Researcher: The starting design is an antibody Fv against large ribosomal subunit protein uL24 from a Thermoplasmata archaeon. How does it sit?

Target: MATNPKNKVSSNPSKQRKAYFQGPLHAKKRTMRAHVADDLMEKFDIWSVRVHKGDTVKIMRGGYAGHTAKVTHVDIKRRVIFIEKVTSVKSDGKETARPIHPSNVLVTKLDLTDPLRKKQLEGKAK

Starting design: VH: QVQLVQSGAEVKKPGASVKVSCETSGYTFINKVISWVRQAPGHGLEWMGWIIFYNGETNYAQKLQGRVTMTTDTSTSTAYMELRSLRSDDTAVYYCARVIYENLIILYWGQGTLVTVSS VL: DIQMTQSPSSVSASVGDRVTITCRASQGIDNELAWFQHKPGKAPKLLIYAAYILRSGVPSRFSGSGSGTDFTLTISSLQPEDFATYYCQQSYDTVVTFGQGTRLEIK

The two are predicted to dock like this:
Amino acid sequence: MATNPKNKVSSNPSKQRKAYFQGPLHAKKRTMRAHVADDLMEKFDIWSVRVHKGDTVKIMRGGYAGHTAKVTHVDIKRRVIFIEKVTSVKSDGKETARPIHPSNVLVTKLDLTDPLRKKQLEGKAK
Amino acid sequence: QVQLVQSGAEVKKPGASVKVSCETSGYTFINKVISWVRQAPGHGLEWMGWIIFYNGETNYAQKLQGRVTMTTDTSTSTAYMELRSLRSDDTAVYYCARVIYENLIILYWGQGTLVTVSS
Amino acid sequence: DIQMTQSPSSVSASVGDRVTITCRASQGIDNELAWFQHKPGKAPKLLIYAAYILRSGVPSRFSGSGSGTDFTLTISSLQPEDFATYYCQQSYDTVVTFGQGTRLEIK
């Protein structure tokens, strides 16, 4: 039965845990995912989603905490999103869009205009 | 909406087995998962394990390995937890719970089933 | 297994008080922590998930904070219906563990 215990059963409990539930471990880390509100968890049986333009999000931390608005742009390279009316003031007084990390927002409403996204989310129902 | 309705209270002798049922309604996801949690008198919540409803895949708490079996009946939407070789310290309220597959967050709990193990 | 340690084990407090309950994980669990309220004769009730997100219908006097290993549940102004036992649950691992519970009592 046992050929090499190290190869059959990982000695690192963290690796075993992550492989079992999260699929490839890196999938969560490479995506622009944010937690979803509990009504979305119940409706779609999900914990988090990759944030899309048009999603409604609530900022949970920082100076804009409590602000709820639509996502206007997703920047995968910088791993940030931009949200309606969320800006920073530069030293010269000009306003620029303030990047927000997806870990600091809660998705409260999904934009389902993309039929592939809609099919994936609704396909979780049996 | 979502309901988890458990079988009634049971009194057992040491060495016997008990099988608690949990009839589910109001949700039917492909990755439907039922967790089982118990609470002994004067103690906190203790996770027993989970089962993926439609494929029967399980994960049991190490303390209970070898004594617990979780099963499902898809035709009746019912999950079962059987605990064998009962001891007095198995006296507890047993809960089934609906969880989110990806993270095991408990959204809904059954009403609980008291199992008393006494001579 | 990831052990979850709550403190204090019990708290005696009055209506209107600010109450703080802590939960410490034996290893880093990011923000994968939930808080439950449990009253005698009733099933537990999810209050907070992802360490800080309030479940719908939970009063805003409840808040959660923390990440990594140290987490806090705060009730800013205690109400009569808040007397209960509170549990944390880590949601990081496939093996689920709860804290031992903190019983919140009147006076």

Modeller: All structures and outcomes here are computed, not measured. H: and L: mark heavy- and light-chain residues, target residues have no prefix, and numbering is sequential along each chain. CDR-H1 pairs with the backbone of Lys124 and Lys126. CDR-H3 covers Met41 and Trp47, with a salt bridge from H:Arg98 to Asp45, while CDR-L2 lies against His35, Asp38 and Met60.

Researcher: L:Glu32 rests against Trp47. Does L:E32D improve binding?

Modeller: No, predicted binding is neither better nor worse, so glutamate stays. The shorter aspartate only grazes Trp47, suggesting that glutamate's contact contributes little.

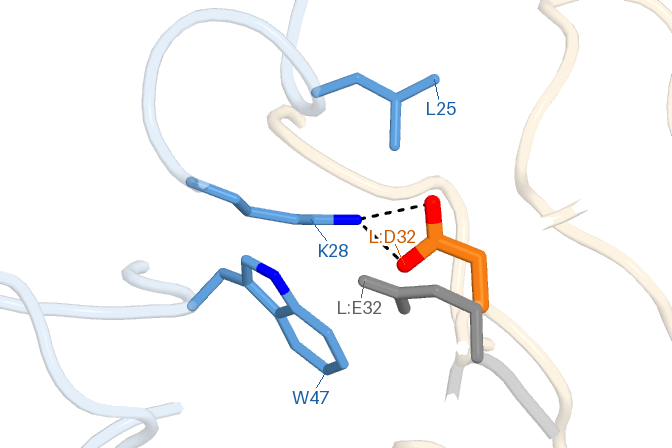
L:E32D near Leu25, Lys28 and Trp47, with the old side chain gray, the new one orange and target residues blue. Throughout, dashed lines are the polar contacts of just the one model drawn; the discussion ignores those that don't recur across predictions.

Researcher: L:Thr94 sits against Arg17. How does L:T94N compare with the starting design?

Modeller: It probably outperforms it and becomes the best design so far. Asparagine merely brushes Ser11 and Asn12, but the pose shifts and H:Arg98 gains a hydrogen bond to the Glu42 backbone, so the benefit may be indirect.

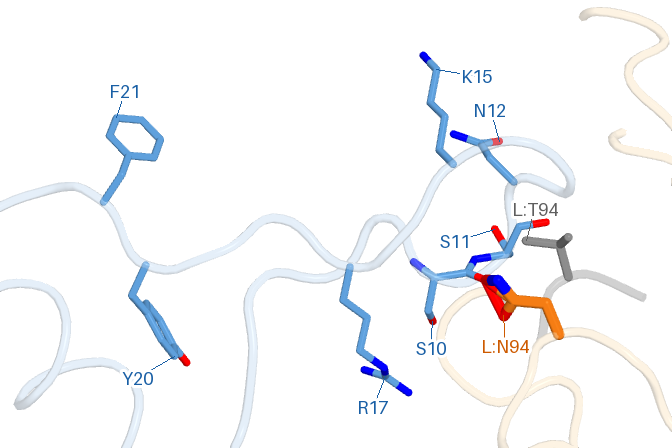
L:T94N near Ser11, Asn12 and Arg17.

Researcher: L:Tyr52 contacts Met60. Would L:Y52W strengthen binding?

Modeller: No, modelled binding stays about the same, and tyrosine remains. Tryptophan also meets Met60, so either aromatic ring seems adequate. Elsewhere, the shifted pose trades some hydrogen bonds for others.

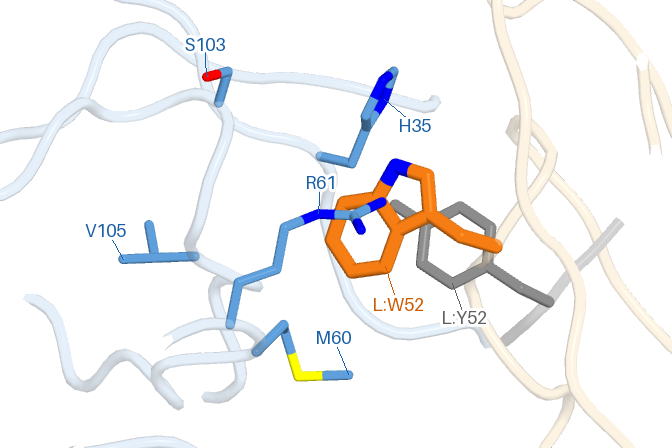
L:Y52W near Met60 and Arg61.

Researcher: L:Asn94 brushes Ser11 and Asn12. After L:N94L, how well does the antibody bind?

Modeller: Less well, by prediction, so asparagine stays. Leucine settles against Tyr20 and Phe21, but H:Arg98 and H:Leu107 lose contact with Glu42. The new hydrophobic contact may draw the antibody into a poorer position.

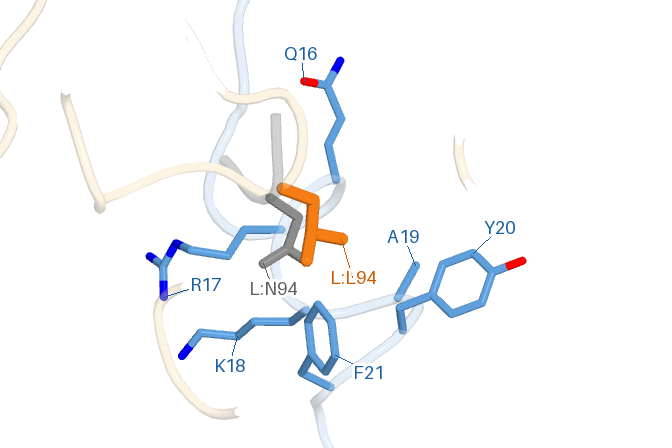
L:N94L near Tyr20 and Phe21, with the old binder laid onto the new pose.

Researcher: H:Tyr101 hardly reaches Asp45. Is H:Y101N an improvement?

Modeller: No, computed binding is comparable, and tyrosine stays. Asparagine hydrogen-bonds to Asp45, its backbone bonds to Arg17 and Asp45, and it contacts Phe21. However, CDR-H1 loses contacts with Lys43, Phe44 and Lys126, perhaps cancelling the gain.

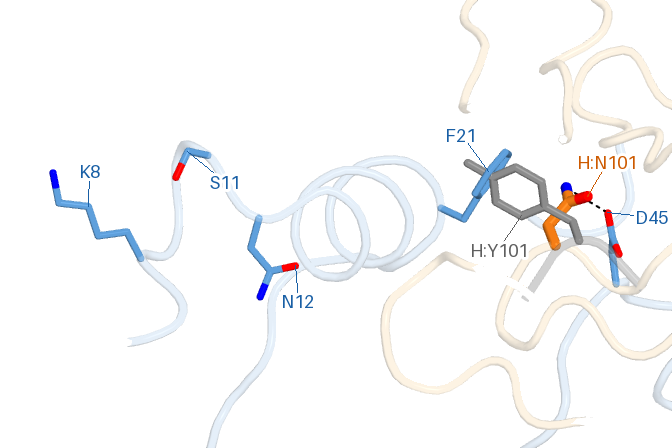
H:Y101N near Phe21 and Asp45.

Researcher: H:Asn103 contacts Trp47, and L:Asn94 skims Ser11 and Asn12. L:Tyr49 lies on Asp38 and Met41 and hydrogen-bonds to the Val36 and Asp38 backbone. How does a mutant with H:N103R, L:Y49F and L:N94L compare?

Modeller: It probably underperforms the best design so far and is dropped. Phenylalanine keeps the packing but lacks the hydroxyl for those bonds. Arginine still meets Trp47 but brings positive charge near Arg17, and leucine again reaches Tyr20 and Phe21. L:N94L is unfavorable alone, so any cost from the others is uncertain.

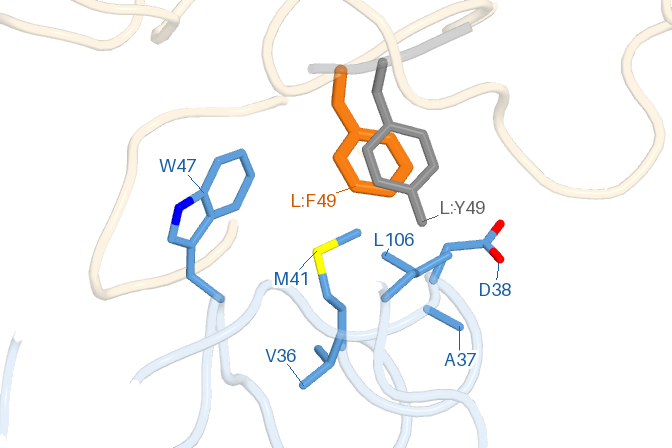
L:Y49F near Val36, Asp38, Met41 and Trp47.

Researcher: L:Glu32 still rests on Trp47. Would L:E32Y make binding stronger?

Modeller: Yes, it is predicted to get stronger, and the substitution is carried forward. Tyrosine also lies against Trp47, and its ring plausibly suits the indole better than an acidic group does. As the pose shifts, H:Tyr101 and L:Asn31 gain hydrogen bonds to Asp45 and His35 respectively, though CDR-H1 loses contacts.

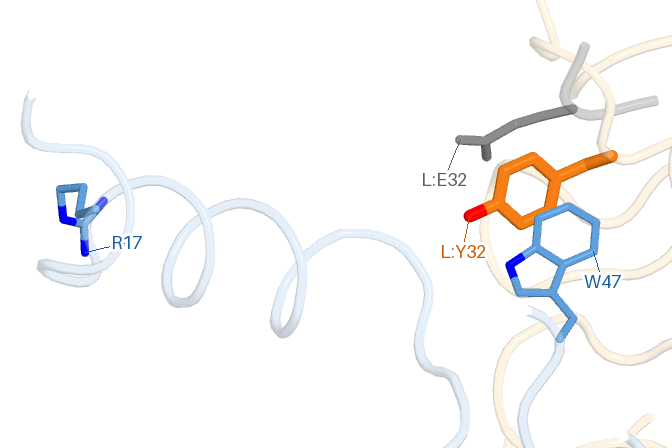
L:E32Y near Arg17 and Trp47.

Researcher: Now H:Phe29 has no stable contact, H:Ile105 meets Trp47, and L:Asn94 grazes Lys6. How is binding after H:F29N, H:I105A and L:N94S?

Modeller: It is expected to be far weaker, so none is kept. No reliable pose emerges, leaving no contacts to explain the result. Trimming isoleucine beside Trp47 could contribute, but that change is not isolated.

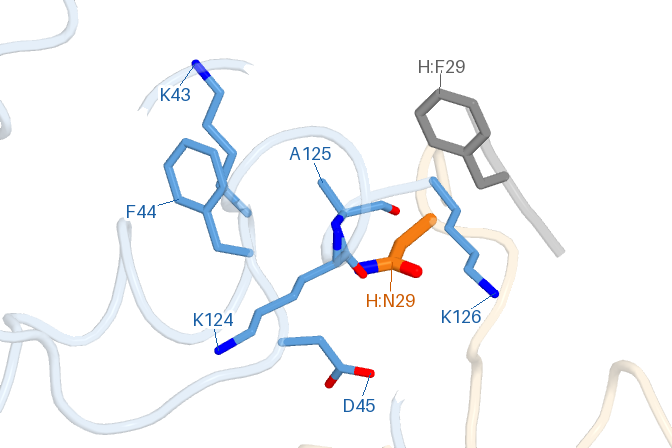
H:F29N near Lys43, Phe44 and Asp45, with the mutant laid onto the earlier design's pose.

Researcher: H:Glu57 has no regular partner, L:Tyr32 contacts Trp47, and L:Arg55 forms a salt bridge with Asp38. Do H:E57N, L:Y32M and L:R55N together improve binding?

Modeller: No, the prediction is a large regression, and they are discarded. H:Asn57 remains unengaged, methionine still touches Trp47, and L:Asn55 scarcely reaches Asp38. Losing the salt bridge, the aromatic ring or both may be responsible.

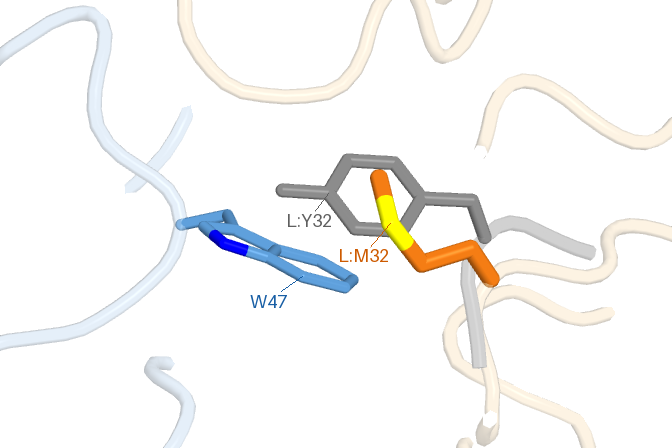
L:Y32M beside Trp47.

Researcher: H:Asn31 contacts Lys126, H:Tyr101 touches Thr3 and bonds through its backbone to Asp45, and L:Asp93 lacks a steady partner. How does combining H:N31E, H:Y101I and L:D93W compare?

Modeller: It probably matches the best design so far, which stays. Glutamate lets go of Lys126, isoleucine keeps the backbone bond while meeting Tyr20 and Phe21, and tryptophan reaches Gly23 and Pro24. Position 101 may be tolerant because that bond needs no particular side chain.

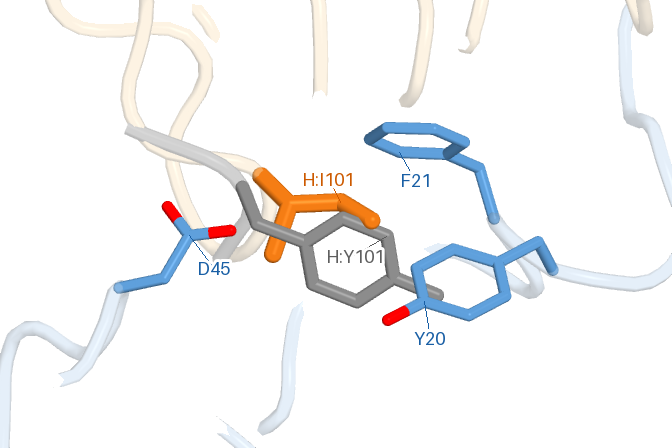
H:Y101I near Tyr20, Phe21 and Asp45, with the old binder laid onto the new pose.

Researcher: H:Tyr54 grazes Thr3. H:Glu102 lies against Ile46 and Trp47, bonding to the latter's backbone, and H:Asn103 also contacts Trp47. Would H:Y54F, H:E102Q and H:N103L strengthen binding?

Modeller: No, modelled binding weakens greatly, so they are left out. Phenylalanine finds no stable partner, while glutamine and leucine move to Phe21. H:Arg98 loses its Asp45 salt bridge and H:Ile100 leaves Asp45 and Ile46, suggesting that CDR-H3 is displaced from useful contacts.

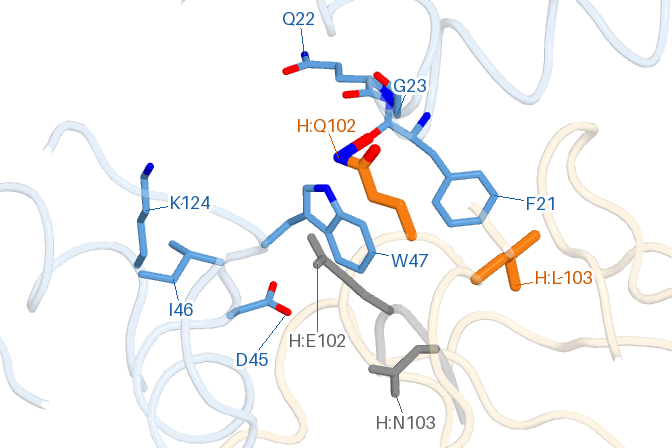
H:E102Q and H:N103L near Phe21, Asp45, Ile46 and Trp47.

Researcher: H:Glu102 therefore still contacts Ile46 and Trp47. H:Leu104 has no consistent contact, and L:Asn31 hydrogen-bonds to His35. After H:E102G, H:L104G and L:N31D, how well does it bind?

Modeller: Better than before, by prediction, and all three are carried forward. The glycines only skim Phe21, and aspartate keeps the His35 bond. CDR-H1 regains its Lys126 backbone bond and its packing against Lys43 and Phe44. Glycine's small size and flexibility may let the antibody settle, while aspartate may suit histidine, but their contributions cannot be separated.

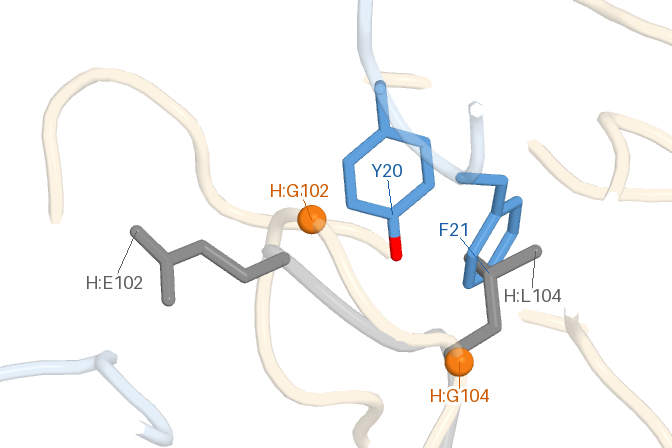
H:E102G and H:L104G near Tyr20 and Phe21, with the old binder laid onto the new pose.

Researcher: H:Tyr101 now contacts Tyr20 and bonds to Asp45, L:Tyr49 holds the Val36 and Asp38 backbone, and L:Tyr52 covers Met60 and Arg61. Is the mutant with H:Y101K, L:Y49N and L:Y52E an improvement?

Modeller: No, it is a large computed regression, so the tyrosines stay. Glutamate forms a salt bridge with Arg61, but lysine makes only glancing contacts, and asparagine loses the backbone bonds and just brushes Met41. New salt bridges, here and elsewhere, apparently cannot replace the lost packing and hydrogen bonds.

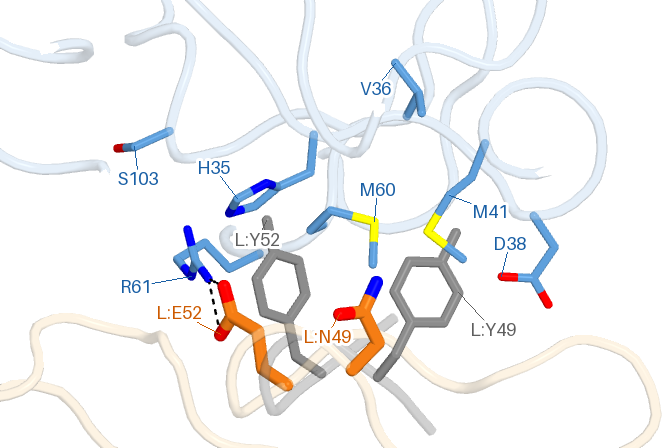
L:Y49N and L:Y52E near Val36, Asp38, Met41, Met60 and Arg61.

Researcher: H:Ile100 nestles against Met41, Asp45 and Ile46. How does H:I100N compare with the best design so far?

Modeller: It probably underperforms by a wide margin, and isoleucine stays. Asparagine bonds to the Ile46 backbone but gives up the packing, and the pose shifts. With methionine and isoleucine alongside, this site likely needs a hydrophobic side chain.

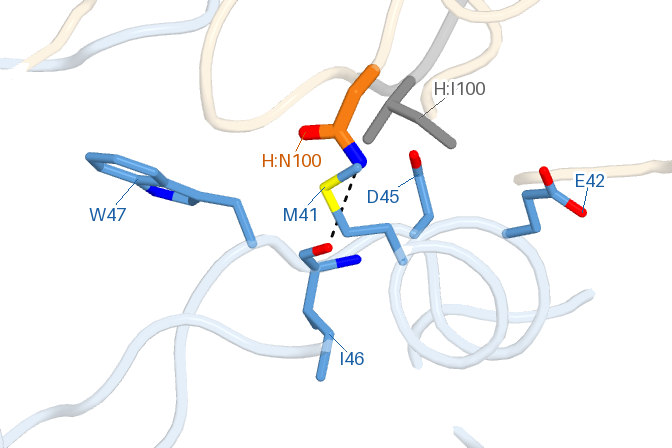
H:I100N near Met41, Asp45 and Ile46.

Researcher: H:Val33 rests on Tyr20. Would binding get stronger with H:V33L?

Modeller: No, it is expected to weaken, so valine remains. Leucine makes no lasting contact, and CDR-H1 loses interactions with Lys43, Phe44 and Lys126. The compact, beta-branched valine may support this loop's shape better.

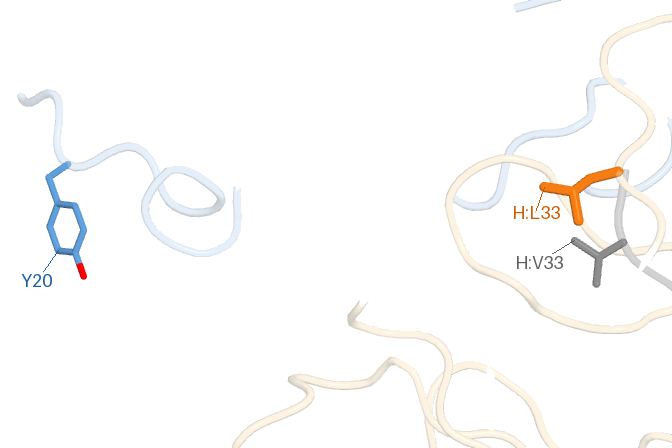
H:V33L near Tyr20.

Researcher: Which design is best overall?

Modeller: The one carrying H:E102G, H:L104G, L:N31D, L:E32Y and L:T94N. Its predicted binding is far better than the starting design's, and its interface is modelled with confidence.

Final design: VH: QVQLVQSGAEVKKPGASVKVSCETSGYTFINKVISWVRQAPGHGLEWMGWIIFYNGETNYAQKLQGRVTMTTDTSTSTAYMELRSLRSDDTAVYYCARVIYGNGIILYWGQGTLVTVSS VL: DIQMTQSPSSVSASVGDRVTITCRASQGIDDYLAWFQHKPGKAPKLLIYAAYILRSGVPSRFSGSGSGTDFTLTISSLQPEDFATYYCQQSYDNVVTFGQGTRLEIK

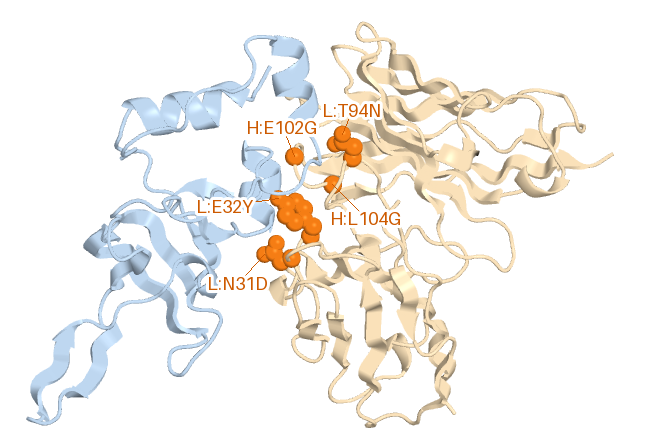
The final complex, with the target pale blue, the binder pale orange and side chains that differ from the start as orange spheres.

Researcher: What does this target want from a binder?

Modeller: The predictions favor hydrophobic H:Ile100 against Met41 and Ile46, aromatic L:Tyr32 against Trp47, compact H:Val33 against Tyr20, and L:Asn94 over threonine or leucine. Single substitutions support each of these.

Less directly, combined substitutions support L:Tyr49 for backbone hydrogen bonds, L:Arg55 and H:Arg98 opposite Asp38 and Asp45, and H:Gly102 and H:Gly104 together with L:Asp31. The predictions disfavor making the hydrophobic center polar, enlarging H:Val33, or gaining Phe21 contacts at the expense of those with Glu42 and Asp45.